Target, a bacterial carrier domain-containing protein (possibly a single domain of it): MDEATIRKNLKRWILDHSKVAVRGDLQDDTPILEQGILSSLDIVEFVLYIESLRGEEVDTDAIEPEVFTSVETLWKGFFEPLRKSA

Starting design, a 68-residue minibinder: PSLAEQRQAIIERTKRAYPSMVRLLTRMFRVFGLDPVSDRELRDIVGKKLGERMQRQLREADAAAARQ

Modelled complex:
């Protein structure tokens, strides 16, 4: 699954689970927690969804909470490292 | 690995994931300035979602073993 598809799937999931009505498009840099779009409780299910997109487990102890700021930070925190050996 | 070993691995992975997820959520409440839910509600939701995933994985392992 390529980057563009992953980013689109993340946005779709967020919109499907939003606690508020979101008008217009969700941007890659839209803060998803500050505006009440998702709650911290939604993160449990979101991490499980992200695992399905990654094809491997997420080490939630290694995740900085700031990764959940936006689709951009989610991409960089969860998917970009899959292609790096560091 | 045997079915028993596969089932045990699924259970152990879930056991490790549960406290890790609780810790992540606790840190997120702090970082983003969110009001925390009660400890009971947090554990209930995490336990429910990870438990459902675990049960699905166990059923899949059992089904795969039955085909062999």
């Amino acid at each position: 699954m390529d980057e563009a598809t992953i980013r689109k799937n993340l946005k779709r999931w967020i919109l499907d689970h939003s606690k508020v009505a979101v008008r217009g498009d969700l941007q890659d840099d839209t803060p998803i927690l500050e505006q009440g779009i998702l709650s911290s409780l939604d993160i449990v299910e979101f991490v499980l969804y992200i695992e399905s997109l990654r094809g491997e487990e997420v080490d939630t102890d290694a995740i900085e909470p700031e990764v959940f700021t936006s689709v951009e930070t989610l991409w960089k925190g969860f998917f970009e490292p899959l292609r790096k050996s560091a | 690995p045997s079915l028993a070993e596969q089932r045990q691995a699924i259970i152990e992975r879930t056991k490790r994931a549960y406290p890790s997820m609780v810790r992540l959520l606790t840190r997120m409440f702090r970082v983003f300035g969110l009001d925390p839910v009660s400890d009971r509600e947090l554990r209930d939701i995490v336990g429910k979602k990870l438990g459902e995933r675990m049960q699905r994985q166990l059923r899949e392992a059992d089904a795969a073993a039955a085909r062999q």

The site on the target is a hydrophobic surface running from Leu41, Ile43, Val44 and Val47 across to Pro65, Phe68 and Leu33. Ser40 and Thr60 offer hydroxyl groups, and Glu45, Glu51, Glu57 and Asp61 supply negative charge. The binder covers this site with two helices and their connecting loop. All structures and outcomes here are computed, not measured. Each variant is built on and compared with the best design so far, called the reference.

The first variant, M28I in helix 1, has predicted target engagement comparable to the reference. Isoleucine lies against the target's Ile43, Pro65 and Phe68 just as methionine does, suggesting that either hydrophobic shape serves. The binder keeps Met28.

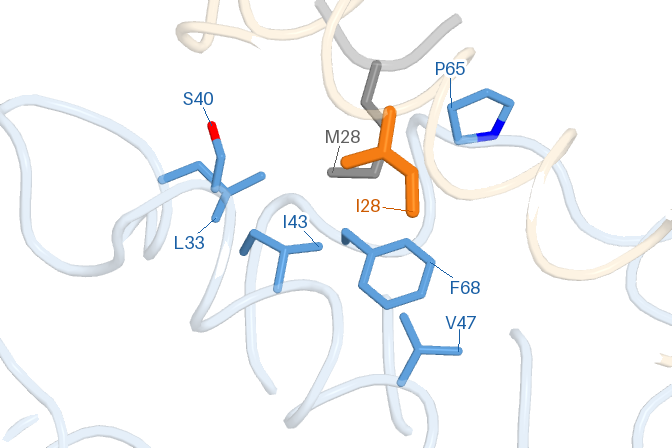
M28I beside target Ile43, Pro65 and Phe68, with the old side chain gray, the new one orange and target residues blue. The close-ups each come from a single predicted structure, whose polar contacts are dashed; the text counts only contacts that most of the models share.

L50A, in helix 2, is predicted to weaken binding greatly. Binder Leu50 only grazes target Leu48, yet the alanine variant cannot be placed reliably on the target. So small a contact does not explain the loss; the leucine may instead support the binder's own fold. Leu50 stays.

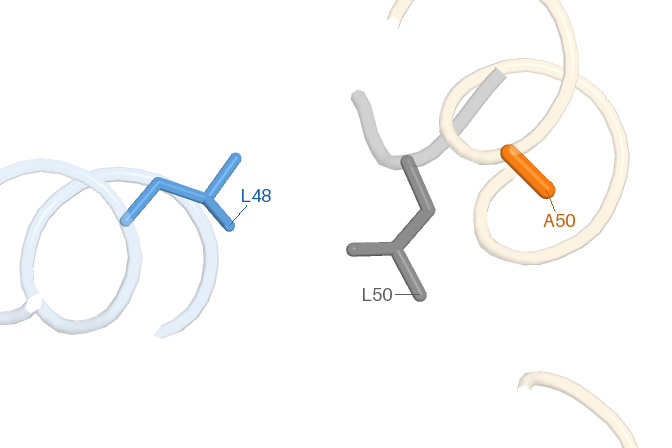
L50A laid onto the earlier design's pose, with target Leu48.

With L24F and I45F in place, predicted binding rises. In helix 1, Phe24 keeps leucine's contacts with target Thr60, Pro65 and Phe68 and adds Ile63. In helix 2, Phe45 extends beyond target Leu41 to Val44 and Glu45. The larger rings plausibly cover more of the site, though their contributions cannot be separated. This variant becomes the reference.

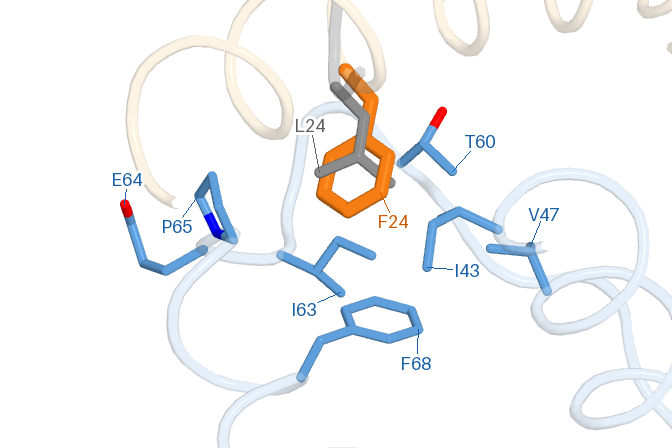
L24F among target Thr60, Ile63, Pro65 and Phe68.

Within helix 1, the L25V replacement greatly increases predicted affinity. Leu25 rests on target Ile43 and Val44, whereas valine meets Ser40. Nearby, binder Met28 gains target Leu33, and binder Leu34 gains target Ile43. The shorter side chain may let its neighbours settle more closely. Val25 joins the reference.

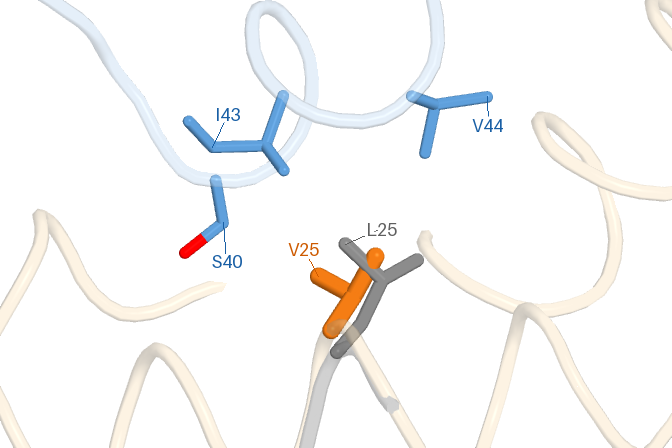
L25V with target Ser40, Ile43 and Val44.

Modelled engagement after R27L and R53K is about that of the reference. Lys53 in helix 2 preserves arginine's salt bridges to target Glu51 and Glu57, so either positive side chain seems adequate. Leu27 in helix 1 still touches target Pro65 but gives up a salt bridge to Glu64 and a hydrogen bond to the Ile63 backbone. Neither replacement is kept.

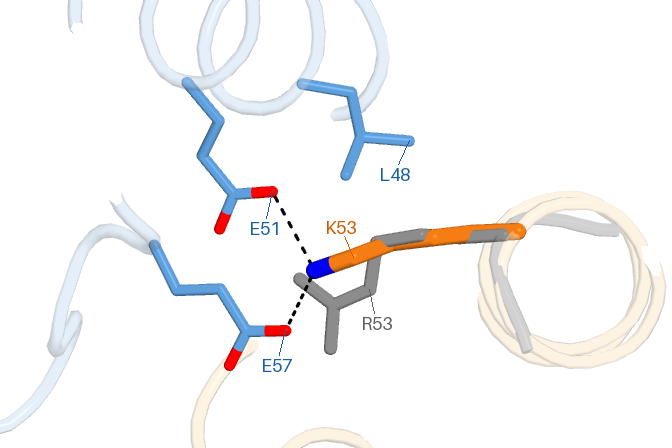
R53K with target Leu48, Glu51 and Glu57.

F29I and F32R, both late in helix 1, are together predicted to strengthen binding. Ile29 sits against target Ser40, which phenylalanine only brushed. Arg32 retains contact with target Leu33 and Pro65 while adding hydrogen bonds to Thr69 and the backbones of Pro65 and Phe68. A long stem with a polar tip appears to suit this mixed surface, although either replacement could account for the gain. Both enter the reference.

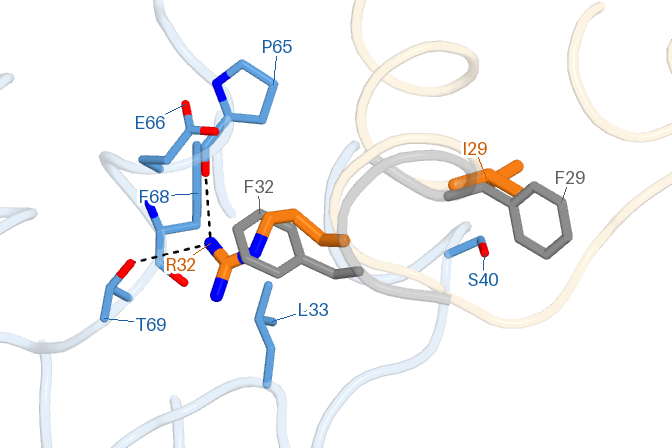
F32R and F29I with target Leu33, Ser40, Pro65, Phe68 and Thr69.

With R27L and M28Q in place, predicted binding falls sharply. Leu27 loses arginine's hydrogen bonds to the target backbone at Thr60 and Ile63. Gln28 bonds to the backbone of target Pro65 but no longer reaches Phe68. Since R27L was tolerated in an earlier pair, a polar amide in this hydrophobic patch is the likelier cause, though it is not tested alone. The reference stands.

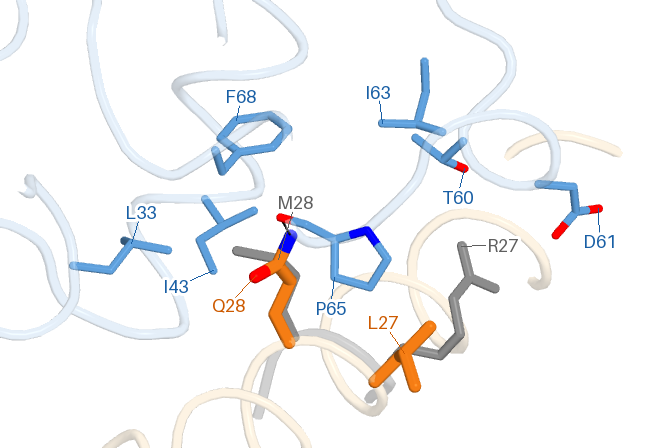
M28Q and R27L with target Ile43, Thr60, Ile63, Pro65 and Phe68.

The paired R32V and L34S replacements decrease the binder's computed affinity. Val32 touches only target Leu33, and its side chain cannot make arginine's hydrogen bonds. In the loop, Ser34 gives up leucine's packing against target Leu33, Ser40 and Ile43 for a glancing contact with Gln35. Both losses may matter, and the variant is dropped.

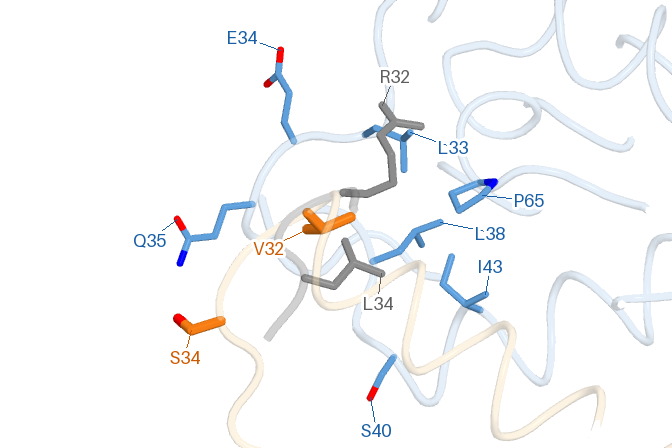
R32V and L34S with target Leu33, Gln35, Ser40, Ile43 and Pro65.

The predicted effect of D35H with V46F is a large reduction in target engagement. The loop's Asp35 lies against target Ser39 and Ser40, hydrogen bonding to both the side chain and backbone of Ser40. Histidine keeps only the bond made by its own backbone. Phe46 in helix 2 contacts target Val44 as valine did. The contacts point to the loop, but crowding by the new phenyl ring cannot be excluded. Neither is adopted.

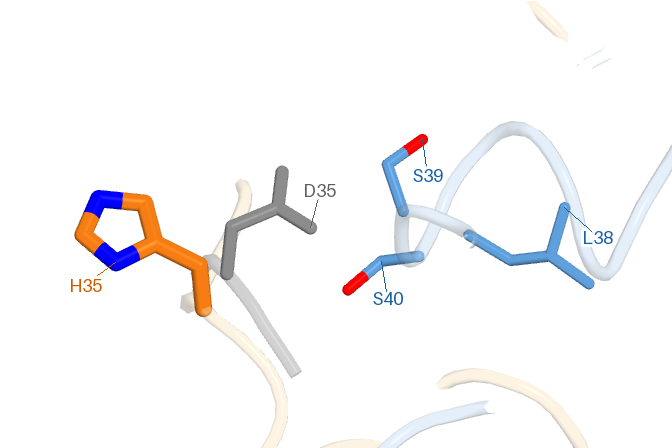
D35H beside target Leu38, Ser39 and Ser40.

L34F alone is predicted to weaken binding. The ring keeps target Leu33 and Ile43 and trades Ser40 for Leu38 and Ser39. Meanwhile, binder Val31 loses its contact with target Pro65, and binder Arg32 its hydrogen bond to that residue's backbone. Extra bulk in the loop may shift the end of helix 1. Leu34 remains.

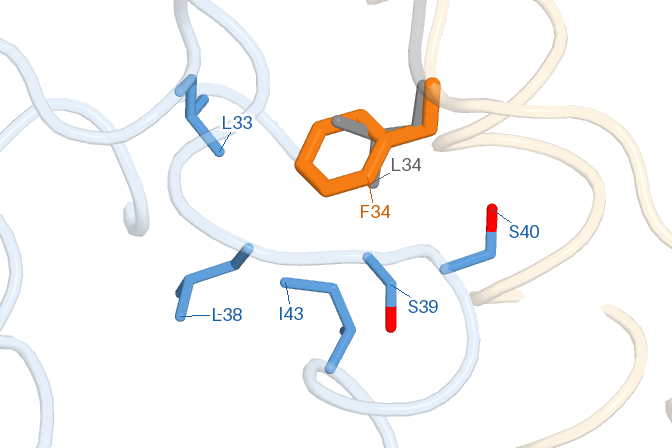
L34F with target Leu33, Leu38, Ser39, Ser40 and Ile43.

With K49Q in helix 2, modelled binding stays level. Glutamine still touches target Val44 but loses lysine's packing and salt bridge with Glu45. That ion pair seems to contribute little, perhaps because water competes for both charges. The reference is unchanged.

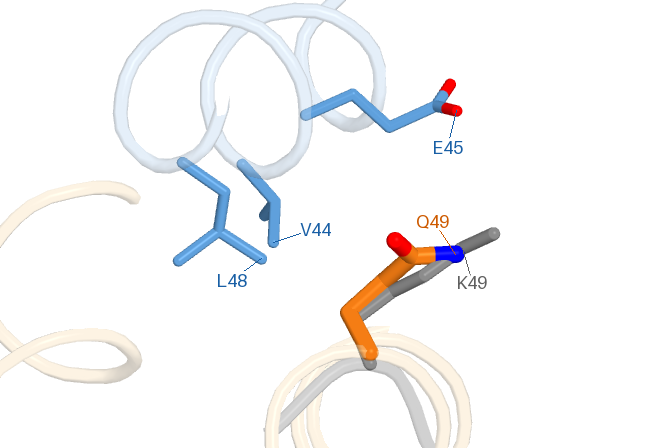
K49Q with target Val44, Glu45 and Leu48.

Within helix 1, V25S and R32L greatly decrease predicted affinity. Ser25 leaves target Ser40 and scarcely reaches Val44. Leu32 keeps target Leu33 and Pro65 but none of arginine's hydrogen bonds. Binder Ser20 also loses bonds to target Thr60 and Asp61, suggesting a disturbance along the helix that cannot be assigned to one replacement. The pair is discarded.

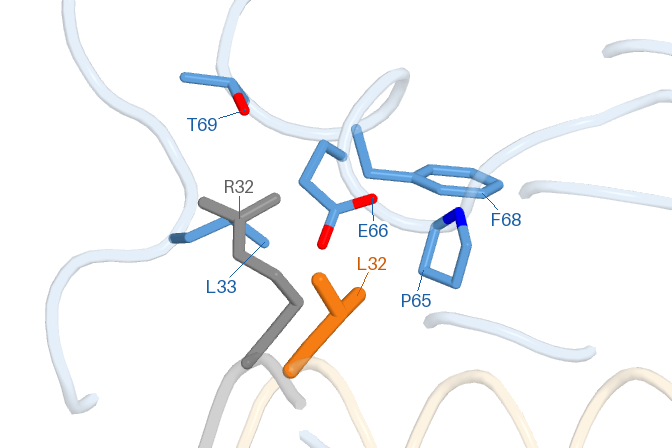
R32L with target Leu33, Pro65, Phe68 and Thr69.

For R13I with K49H, computed engagement is comparable to the reference. Ile13 in helix 1 replaces a salt bridge to target Glu57 with simple packing. His49 lies against target Glu45 and Leu48, without lysine's salt bridge or its contact with Val44. These particular charge pairs appear dispensable, but the variant is not carried forward.

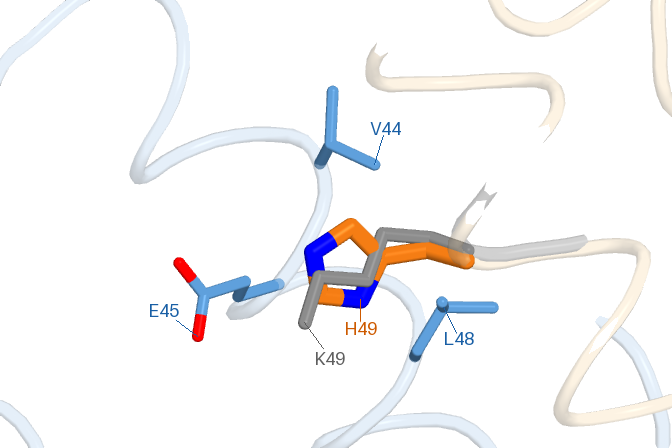
K49H with target Val44, Glu45 and Leu48.

L34Y is predicted to weaken binding. Tyrosine finds no stable contact with the target, where leucine meets Leu33, Ser40 and Ile43. Taken with the phenylalanine and serine variants, this suggests that the loop position suits a medium-sized aliphatic side chain. The reference retains Leu34.

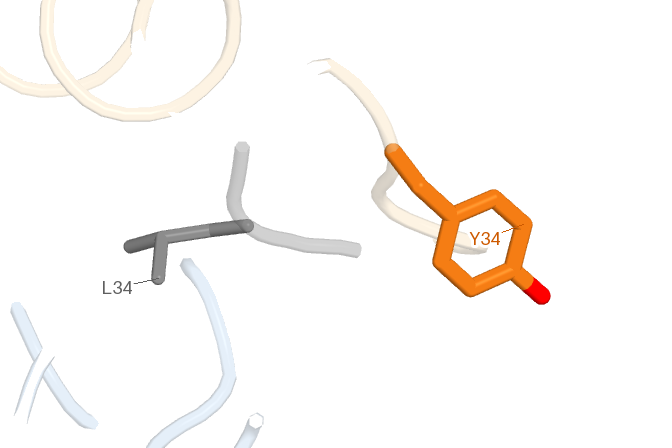
L34Y with the old binder laid onto the new pose and no target residue near enough to draw.

With M21W in helix 1, expected binding holds about level. Tryptophan keeps methionine's contacts with target Val44, Val47 and Thr60 and adds Leu48 and Glu51. Elsewhere, binder Arg32 loses its bond to target Thr69, and binder Val46 leaves target Val44, which may offset the wider coverage. Met21 stays.

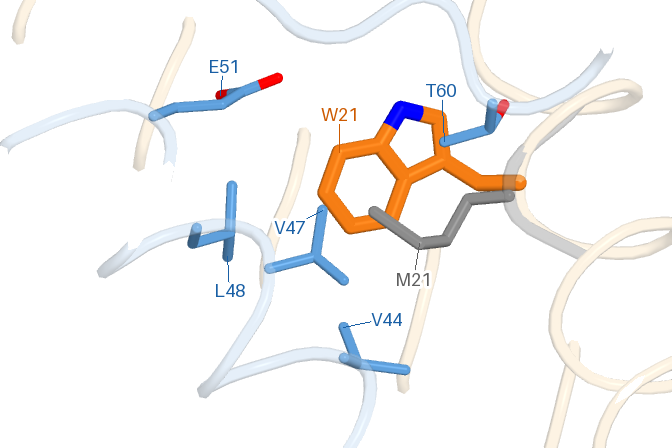
M21W with target Val44, Val47, Leu48, Glu51 and Thr60.

Within helix 2, F45N and R53F sharply decrease predicted affinity. Asn45 keeps only target Leu41, losing Val44 and Glu45. Phe53 rests on target Leu48 and cannot form arginine's salt bridges to Glu51 and Glu57. Hydrophobic cover and charge pairing are lost together, so either could be responsible. Neither replacement is kept.

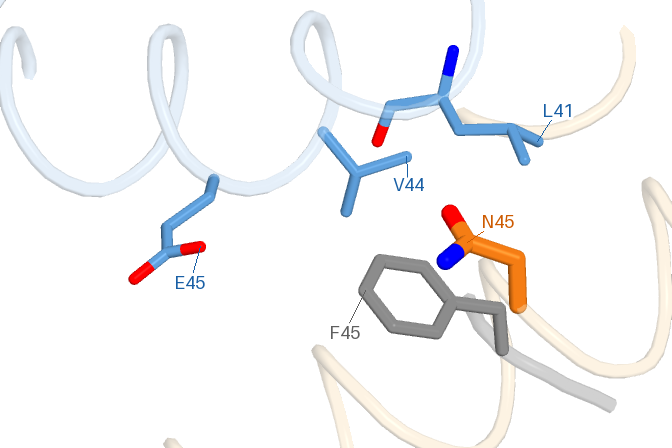
F45N with target Leu41, Val44 and Glu45.

The best design overall carries L24F, L25V, F29I, F32R and I45F, and is predicted to bind far better than the starting design.

Final sequence: PSLAEQRQAIIERTKRAYPSMVRFVTRMIRVRGLDPVSDRELRDFVGKKLGERMQRQLREADAAAARQ

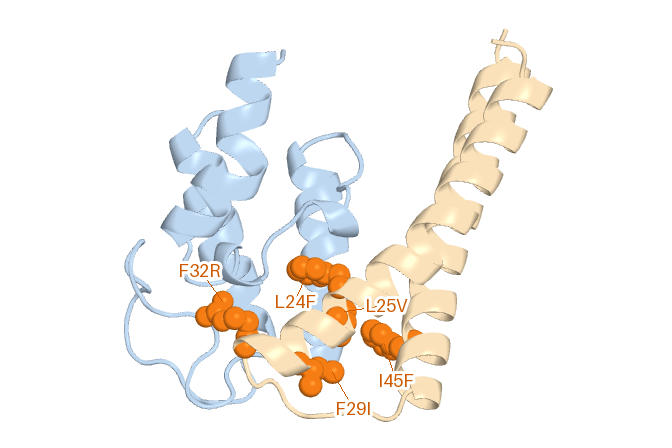
The whole final complex, with the target pale blue, the binder pale orange and side chains that differ from the start as orange spheres.

Against this target, the predictions favor a hydrophobic centre with carefully matched side-chain sizes. Phenylalanines at binder positions 24 and 45, favored as a pair, cover the target from Leu41 across to Phe68. Position 25 does much better with compact valine than with leucine, the clearest gain from a single replacement. Position 28 accepts methionine or isoleucine, position 21 accepts methionine or tryptophan, and position 34 prefers leucine.

Around that centre, the favored design has binder Ile29 against target Ser40, and binder Asp35 hydrogen bonded to the same serine. Binder Arg32 bonds to target Thr69 and the nearby backbone, and arginine or lysine at binder position 53 faces target Glu51 and Glu57. Salt bridges from binder positions 13 and 49 appear optional.

The predictions argue against aromatic rings at binder position 34 and against trimming binder Leu50 to alanine, however little it touches the target. Less certainly, because the evidence comes from paired replacements, they also disfavor polar side chains at binder positions 25, 28, 34 and 45, and the loss of polar contacts at 32, 35 and 53.